Mutating a minibinder against a Bacteroidota plasmid stabilization protein

The target is a plasmid stabilization protein from Bacteroidota, or possibly one domain of it.

Target sequence: MEKIIIYLPEVRIYFNDLMDVLFKQEYFGFMDSAEEYVLKIKSFIEENIATFPAKNTPVELQQYGEKYLTYKANEHTSWYIFFSQIEQNYFIKFITNNHTSLAAKLNIDY

Starting binder sequence: HASAKELRDLRAEKDRINAKLNVVHNDYQAEQAKLEAEGDEKGLKANLQEYGRRAVPVQKEYDKWDAKIADAEARSQ

Here is the predicted structure of the unmutated complex.
């Protein structure tokens, strides 16, 4: 059976906003570079969500899904991708990174 | 070479498909808010699956147009 990855509306908006922020801050200088960054996050999800052992979401964050993936984009930035799974459907409900105050709650799970 | 007209036409098609996605998103969000207020956990799961059923084919169409735009932009460089 083939897995299906569904991005919830808030995550789709977040990716679009992220591309705009990266472009406006001149991090890449061009929209193609910002789009490639977001595409790498999506590719990581597609390649790993069914096979990589996801961590259990802390109780304070359970509204975002029962599990999350960690994607280390570079030595300074890690992305946390929260999801729920019903059969072979993976619903991506929330995404954040290690620079947010919400991500501090994840470090307690050591 | 991609012309300005070609890019404008491709982006208009992507915008049309995005409007379809917005309808699916708005329906999901409205029902989610109602079900959360009612505490209907079974309904929350059903709403999520219905969103997936409606969104997947529209998202696939959106991605096709987005790829056409990326290809056209590469040709204009």
């Amino acid at each position: 059976m083939e897995k299906i990855i569904i991005y919830l509306p808030e995550v789709r908006i977040y990716f679009n906003d992220l591309m705009d922020v990266l472009f406006k801050q001149e991090y890449f200088g061009f929209m193609d570079s910002a789009e490639e960054y977001v595409l790498k996050i999506k590719s990581f999800i597609e390649e790993n969500i069914a096979t990589f052992p996801a961590k259990n979401t802390p109780v304070e964050l359970q509204q975002y899904g029962e599990k999350y993936l960690t994607y280390k984009a570079n030595e300074h930035t890690s992305w946390y991708i929260f999801f729920s799974q019903i059969e072979q459907n993976y619903f991506i409900k929330f995404i954040t990174n290690n620079h947010t105050s919400l991500a501090a709650k994840l470090n307690i799970d050591y | 070479h991609a012309s300005a007209k070609e890019l404008r036409d491709l982006r208009a098609e992507k915008d049309r498909i995005n409007a379809k996605l917005n309808v699916v998103h708005n329906d999901y969000q409205a029902e989610q808010a109602k079900l959360e207020a009612e505490g209907d956990e079974k309904g929350l799961k059903a709403n999520l699956q219905e969103y997936g059923r409606r969104a997947v084919p529209v998202q696939k169409e959106y991605d096709k147009w987005d790829a056409k735009i990326a290809d056209a932009e590469a040709r204009s460089q």

All structures and effects described here come from computational prediction rather than measurement, and real binding may differ.

The starting design serves as the reference, and the first variant gives it the mutation K14->R. This lysine sits in the binder's first helix and makes no lasting contact with the target. The mutation is predicted to be neutral and is not kept. Arginine finds no steady partner either, so one unengaged positive charge seems to replace another.

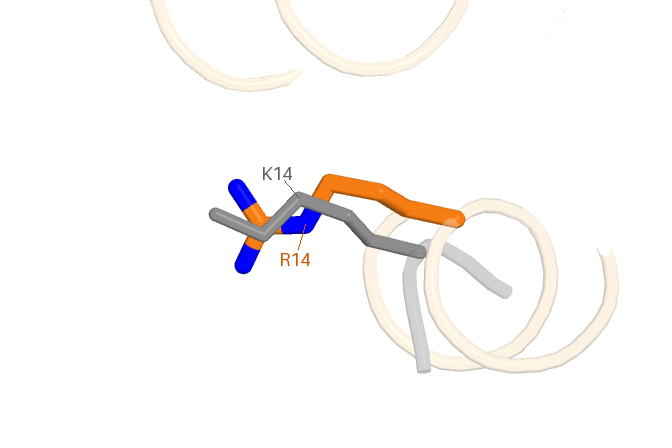
K14->R, with the old side chain gray and the new one orange; target residues, blue in close-ups, are too distant to appear here. The close-ups each come from a single predicted structure, whose polar contacts are dashed; the text follows the consensus of the predictions, so the two can differ.

The next variant combines D66->N and A67->G in the second helix, where neither original residue engages the target. The modelled interaction is about as strong as before, and the reference stays. The new residues also lack steady contacts, which may be why losing a charge and a methyl group matters little.

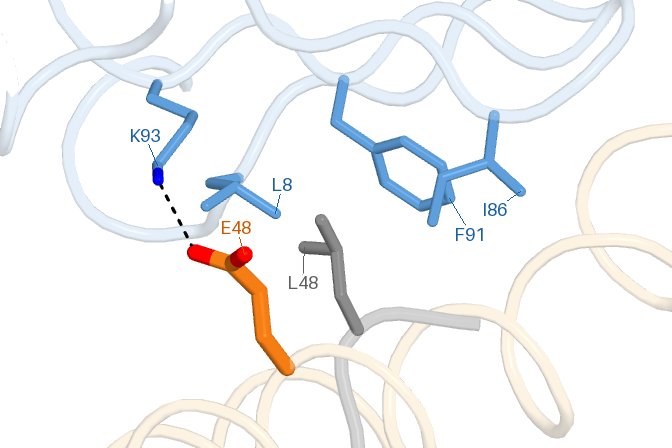
L48->E, shown with target residues L8, I86, F91 and K93.

Correction of order: the variant L48->E comes before that double mutation, and is compared with the same reference. Binder L48, in the second helix, rests against the target's L8 and F91. With glutamate there, the design is predicted to bind more weakly and is dropped. It has no reliable bound arrangement from which to read new contacts, but a charged group probably fits poorly against these hydrophobic side chains. In the D66->N and A67->G variant that follows it, L48 is intact.

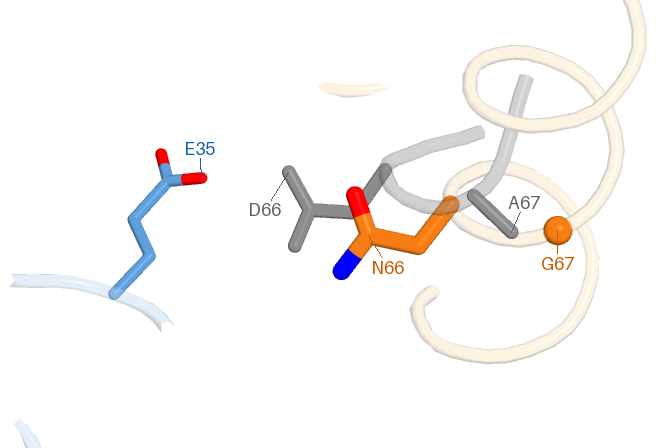
D66->N and A67->G, shown with target residue E35.

Another variant pairs N18->Q with L48->I. Binder N18, in the first helix, only grazes the target's R12, while L48 lies on the target's L8 and F91. The result is a far poorer predicted binder, and it is discarded. Its placement on the target is uncertain. Isoleucine is hydrophobic like leucine but branches closer to the backbone, which could spoil the fit, although this variant alone cannot separate the two mutations.

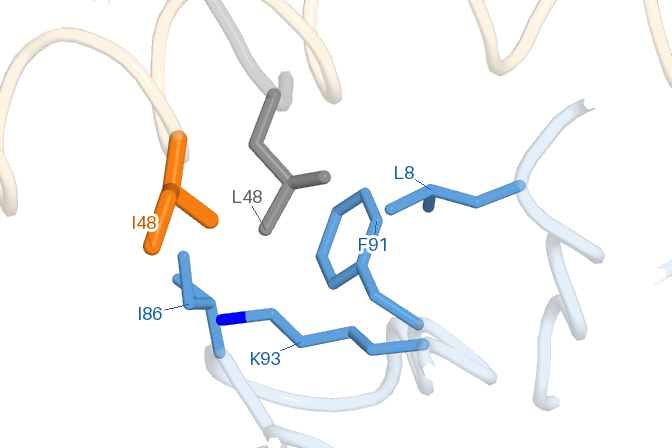
L48->I, shown with target residues L8, I86, F91 and K93.

E73->Q removes a negative charge near the end of the second helix, where the glutamate has no regular partner on the target. Predicted binding is essentially unchanged, so the reference stands. Glutamine makes no steady contact either.

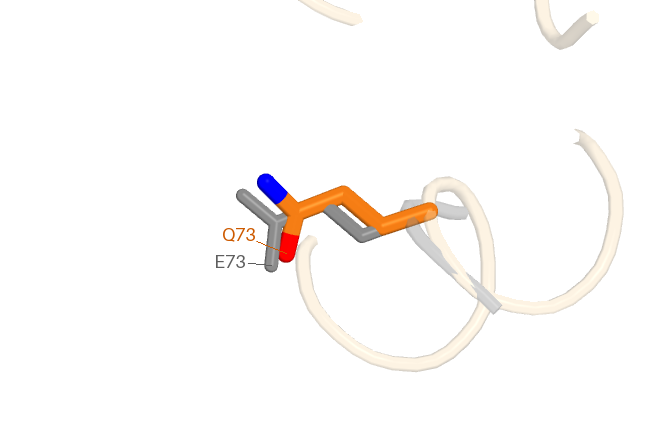
E73->Q, with the old binder laid onto the new pose and no target residue near enough to draw.

E73->K reverses the charge of the same unengaged glutamate. This is predicted to be neutral and is not adopted. Lysine picks up no contact, and the similar results for negative, neutral and positive side chains suggest that charge here matters little in this reference.

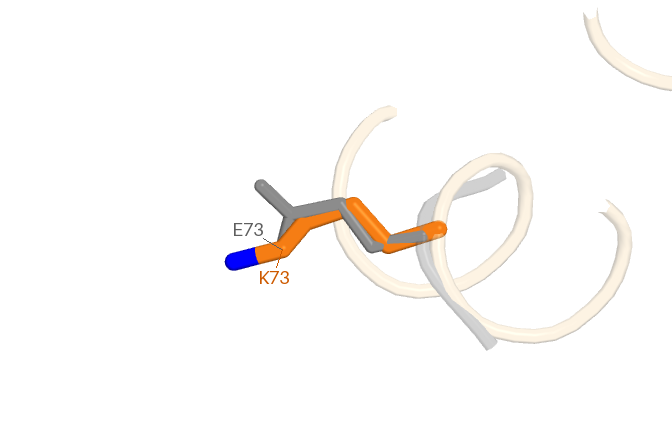
E73->K, with the old binder superposed on the new pose and no target residue in range.

Y28->M and L48->Y are made together. Binder Y28, in the first helix, lies against the target's L8 and P9, and L48 meets the target's L8 and F91. The modelled interaction gets weaker, and both mutations are left behind. No dependable pose emerges. Losing a ring at position 28 or adding a bulky one at 48 could each disturb the packing around target L8.

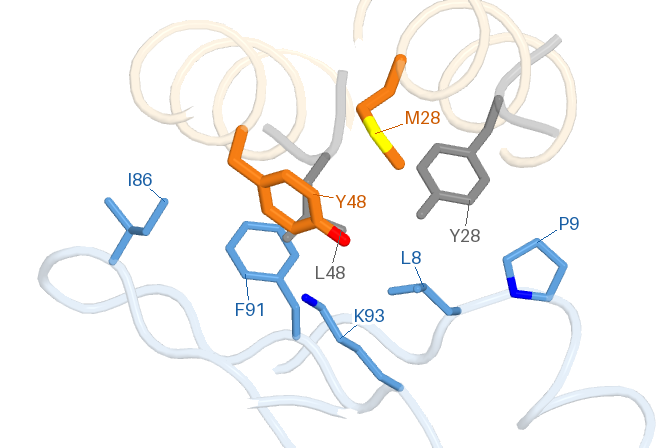
L48->Y and Y28->M, shown with target residues L8, P9, I86, F91 and K93.

W65->Y puts a smaller aromatic side chain in place of a second-helix tryptophan that has no stable target contact. The variant is predicted to bind about as well as the reference, which is retained. Tyrosine likewise stays out of the interface, probably explaining the tolerance.

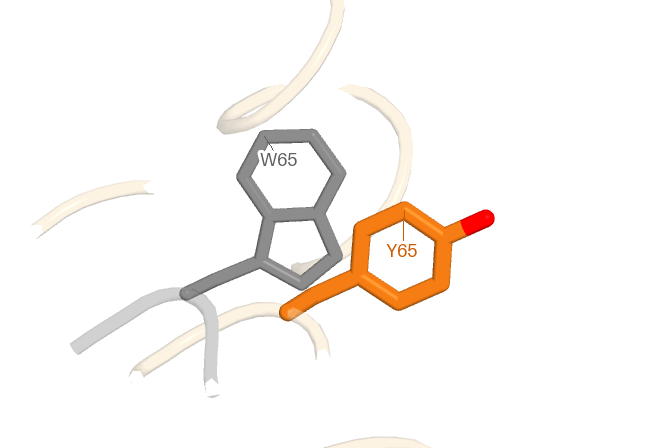
W65->Y, with no target residue close enough to show.

Y28->T replaces the ring that covers the target's L8 and P9 with a short, polar side chain. The mutation is predicted to impair binding and is rejected. The new contacts cannot be assigned with confidence. Threonine is probably too short to cover the same surface, and it is also less favorable in a helix.

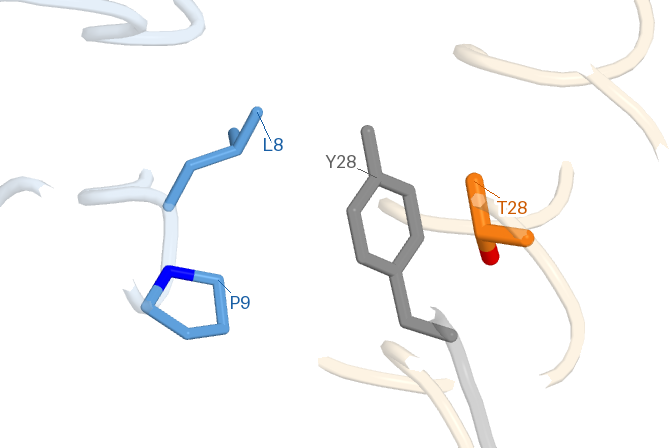
Y28->T, shown with target residues L8 and P9.

N18->Q is now made alone, lengthening the residue that brushes the target's R12. The predicted effect is neutral, and the reference remains. Glutamine also just brushes R12, while binder L48 gains contact with the target's K93. This points to L48->I as the likely cause of the large loss when the two were combined, and suggests that shape matters at position 48 as well as hydrophobicity.

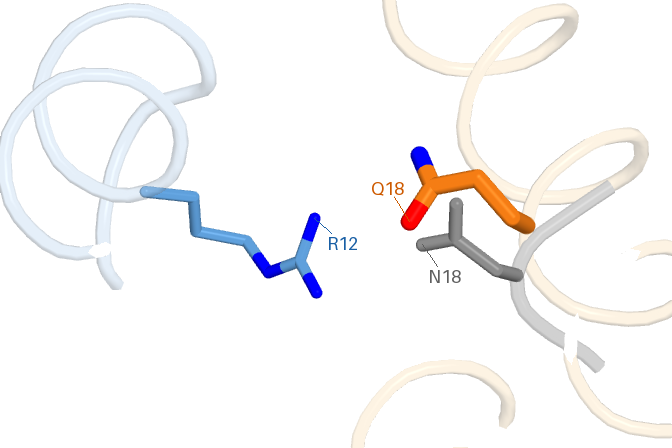
N18->Q, shown with target residue R12.

Y51->K changes a second-helix tyrosine that nestles against the target's I6, L8 and P9 and forms a hydrogen bond to the backbone of target Y7. The variant is predicted to bind far more weakly and is set aside. It cannot be placed reliably on the target. A flexible, charged lysine presumably replaces neither the ring's broad surface nor its precisely held hydroxyl.

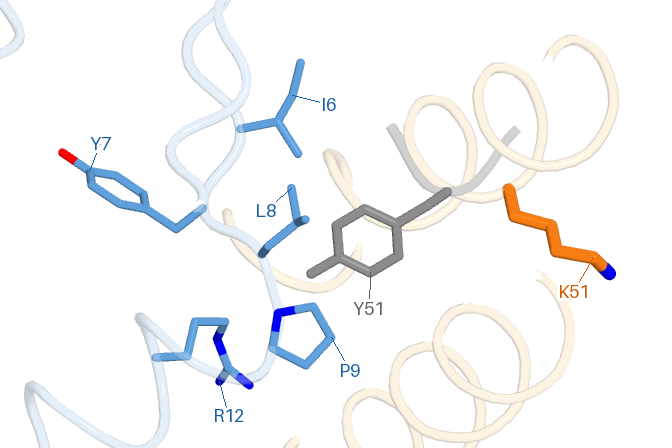
Y51->K, laid onto the earlier design's pose, with target residues I6, Y7, L8, P9 and R12.

L48->N swaps the leucine lying on the target's L8 and F91 for an amide of similar size. This is predicted to be strongly deleterious, so leucine stays. The bound geometry is unclear, but a polar group would likely give up water here without finding good partners. The contacts do not explain why asparagine fares worse than glutamate.

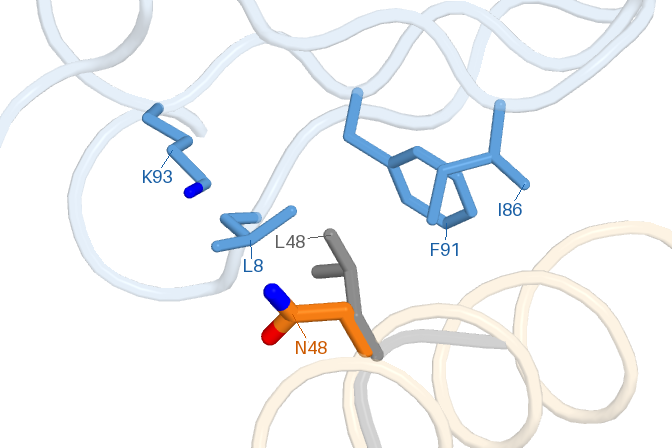
L48->N, laid onto the earlier design's pose, with target residues L8, I86, F91 and K93.

G52->K adds a long side chain to the second helix, where glycine makes only glancing contact with the target's I6 and F91. The modelled interaction becomes much weaker, and glycine is retained. There is no trustworthy pose for the variant. Glycine probably lets the helix approach the target closely, leaving no room for lysine, so a residue with little contact is not always free to change.

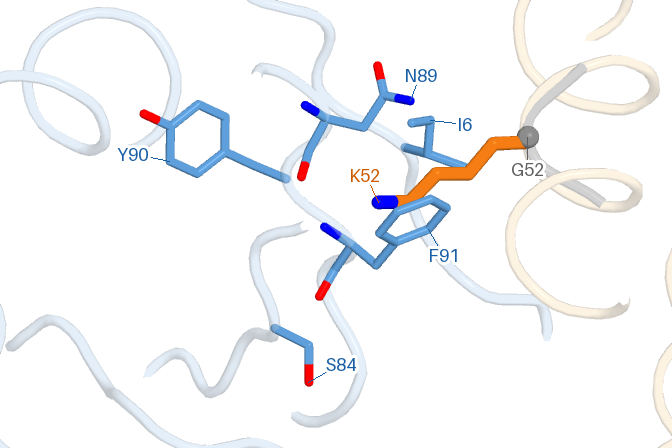
G52->K, laid onto the earlier design's pose, with target residues I6, S84, N89, Y90 and F91.

Y28->F removes the hydroxyl from the ring resting on the target's L8 and P9. Predicted binding holds level, and the reference is unchanged. Phenylalanine keeps the same contacts, and binder L48 also reaches the target's K93. Set beside the threonine result, this suggests that the ring does the work and the hydroxyl is dispensable.

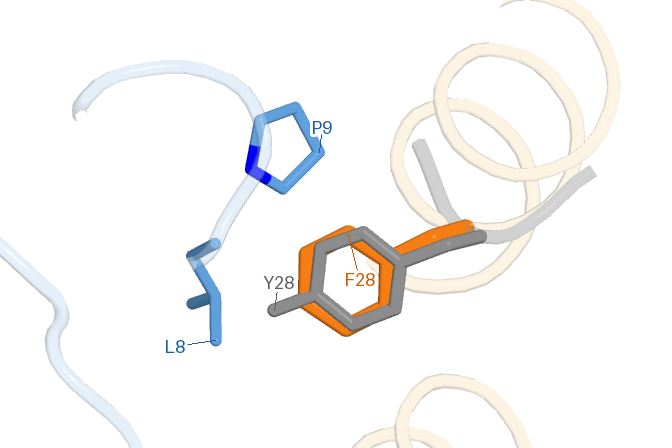
Y28->F, shown with target residues L8 and P9.

L21->F and V56->L enlarge a hydrophobic residue on each helix. Binder L21 scarcely reaches the target's R12, and V56 sits against the target's I4 and I6. This variant is predicted to bind much more tightly and becomes the reference. F21 now lies against R12, while L56 contacts I4 but no longer I6. Along the first helix, binder R11 and K14 gain salt bridges to the target's E35, and N18 gains a hydrogen bond to target R12. An aromatic ring suits the flat, charged end of arginine, and leucine favors a helix more than valine does. Either could help seat the binder, but their contributions cannot be separated.

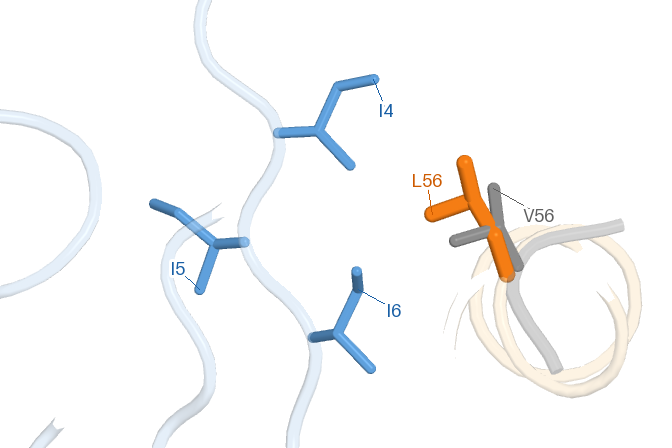
V56->L, shown with target residues I4, I5 and I6.

K14->R is tried on this new reference, in which the lysine forms a salt bridge with the target's E35. The mutation is predicted to improve binding and is carried forward. Arginine keeps the salt bridge and also packs against E35, although binder N18 loses its hydrogen bond to target R12 and binder I69 loses contact with E35. The broader charged group may engage the glutamate more fully. The same mutation was neutral earlier, probably because position 14 then had no partner.

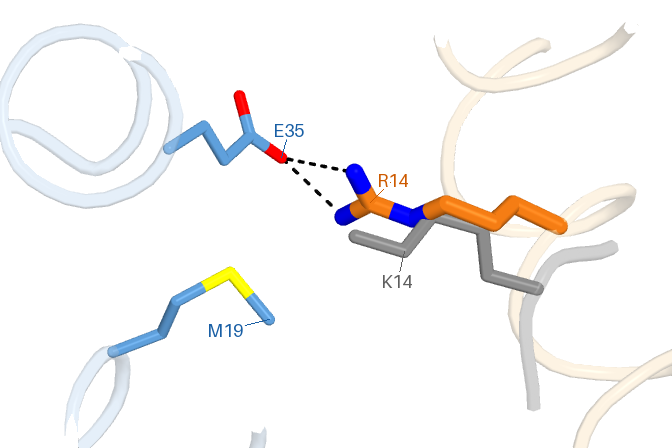
K14->R, shown with target residues M19 and E35.

The best design overall carries K14->R, L21->F and V56->L. It is a far better predicted binder than the start, and its interface is modelled with confidence.

Final binder sequence: HASAKELRDLRAERDRINAKFNVVHNDYQAEQAKLEAEGDEKGLKANLQEYGRRALPVQKEYDKWDAKIADAEARSQ

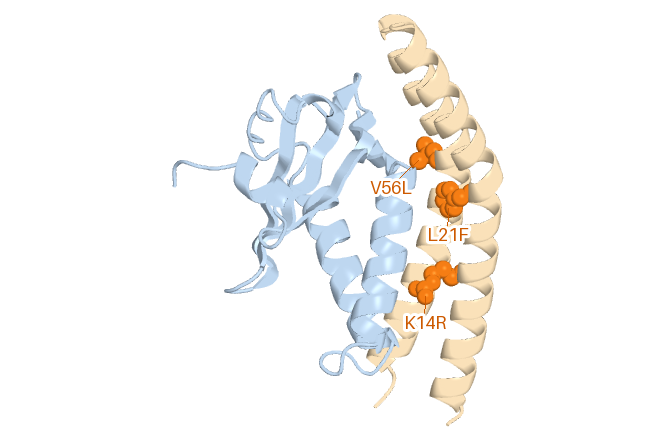
The whole final complex, with the target pale blue, the binder pale orange and the side chains that differ from the start as orange spheres.

The predictions favor a binder that covers the target's hydrophobic I4, I6, L8, P9 and F91 with closely fitting side chains. That means an aromatic ring at binder position 28, leucine at 48, and tyrosine at 51, which also bonds to the backbone of target Y7. Glycine at 52 appears to allow a close approach. Around this core, binder K45 and Q49 rest on target I86, and binder Q59 bonds to the backbone of target I5 and Y7, though none of these was varied.

The predictions also favor binder F21 and L56 as a pair, against the target's R12 and I4, and positive residues at binder positions 11 and 14 facing target E35, with arginine preferred at 14. In the final model, binder D66 pairs with target K42, while binder E73 lies near the like-charged D32 and E35 of the target. Both positions were mutated only before these contacts appeared, so their earlier tolerance may not carry over. The changes to avoid are polar, charged or probably beta-branched residues at 48, a short polar residue at 28, and lysine at 51 or 52.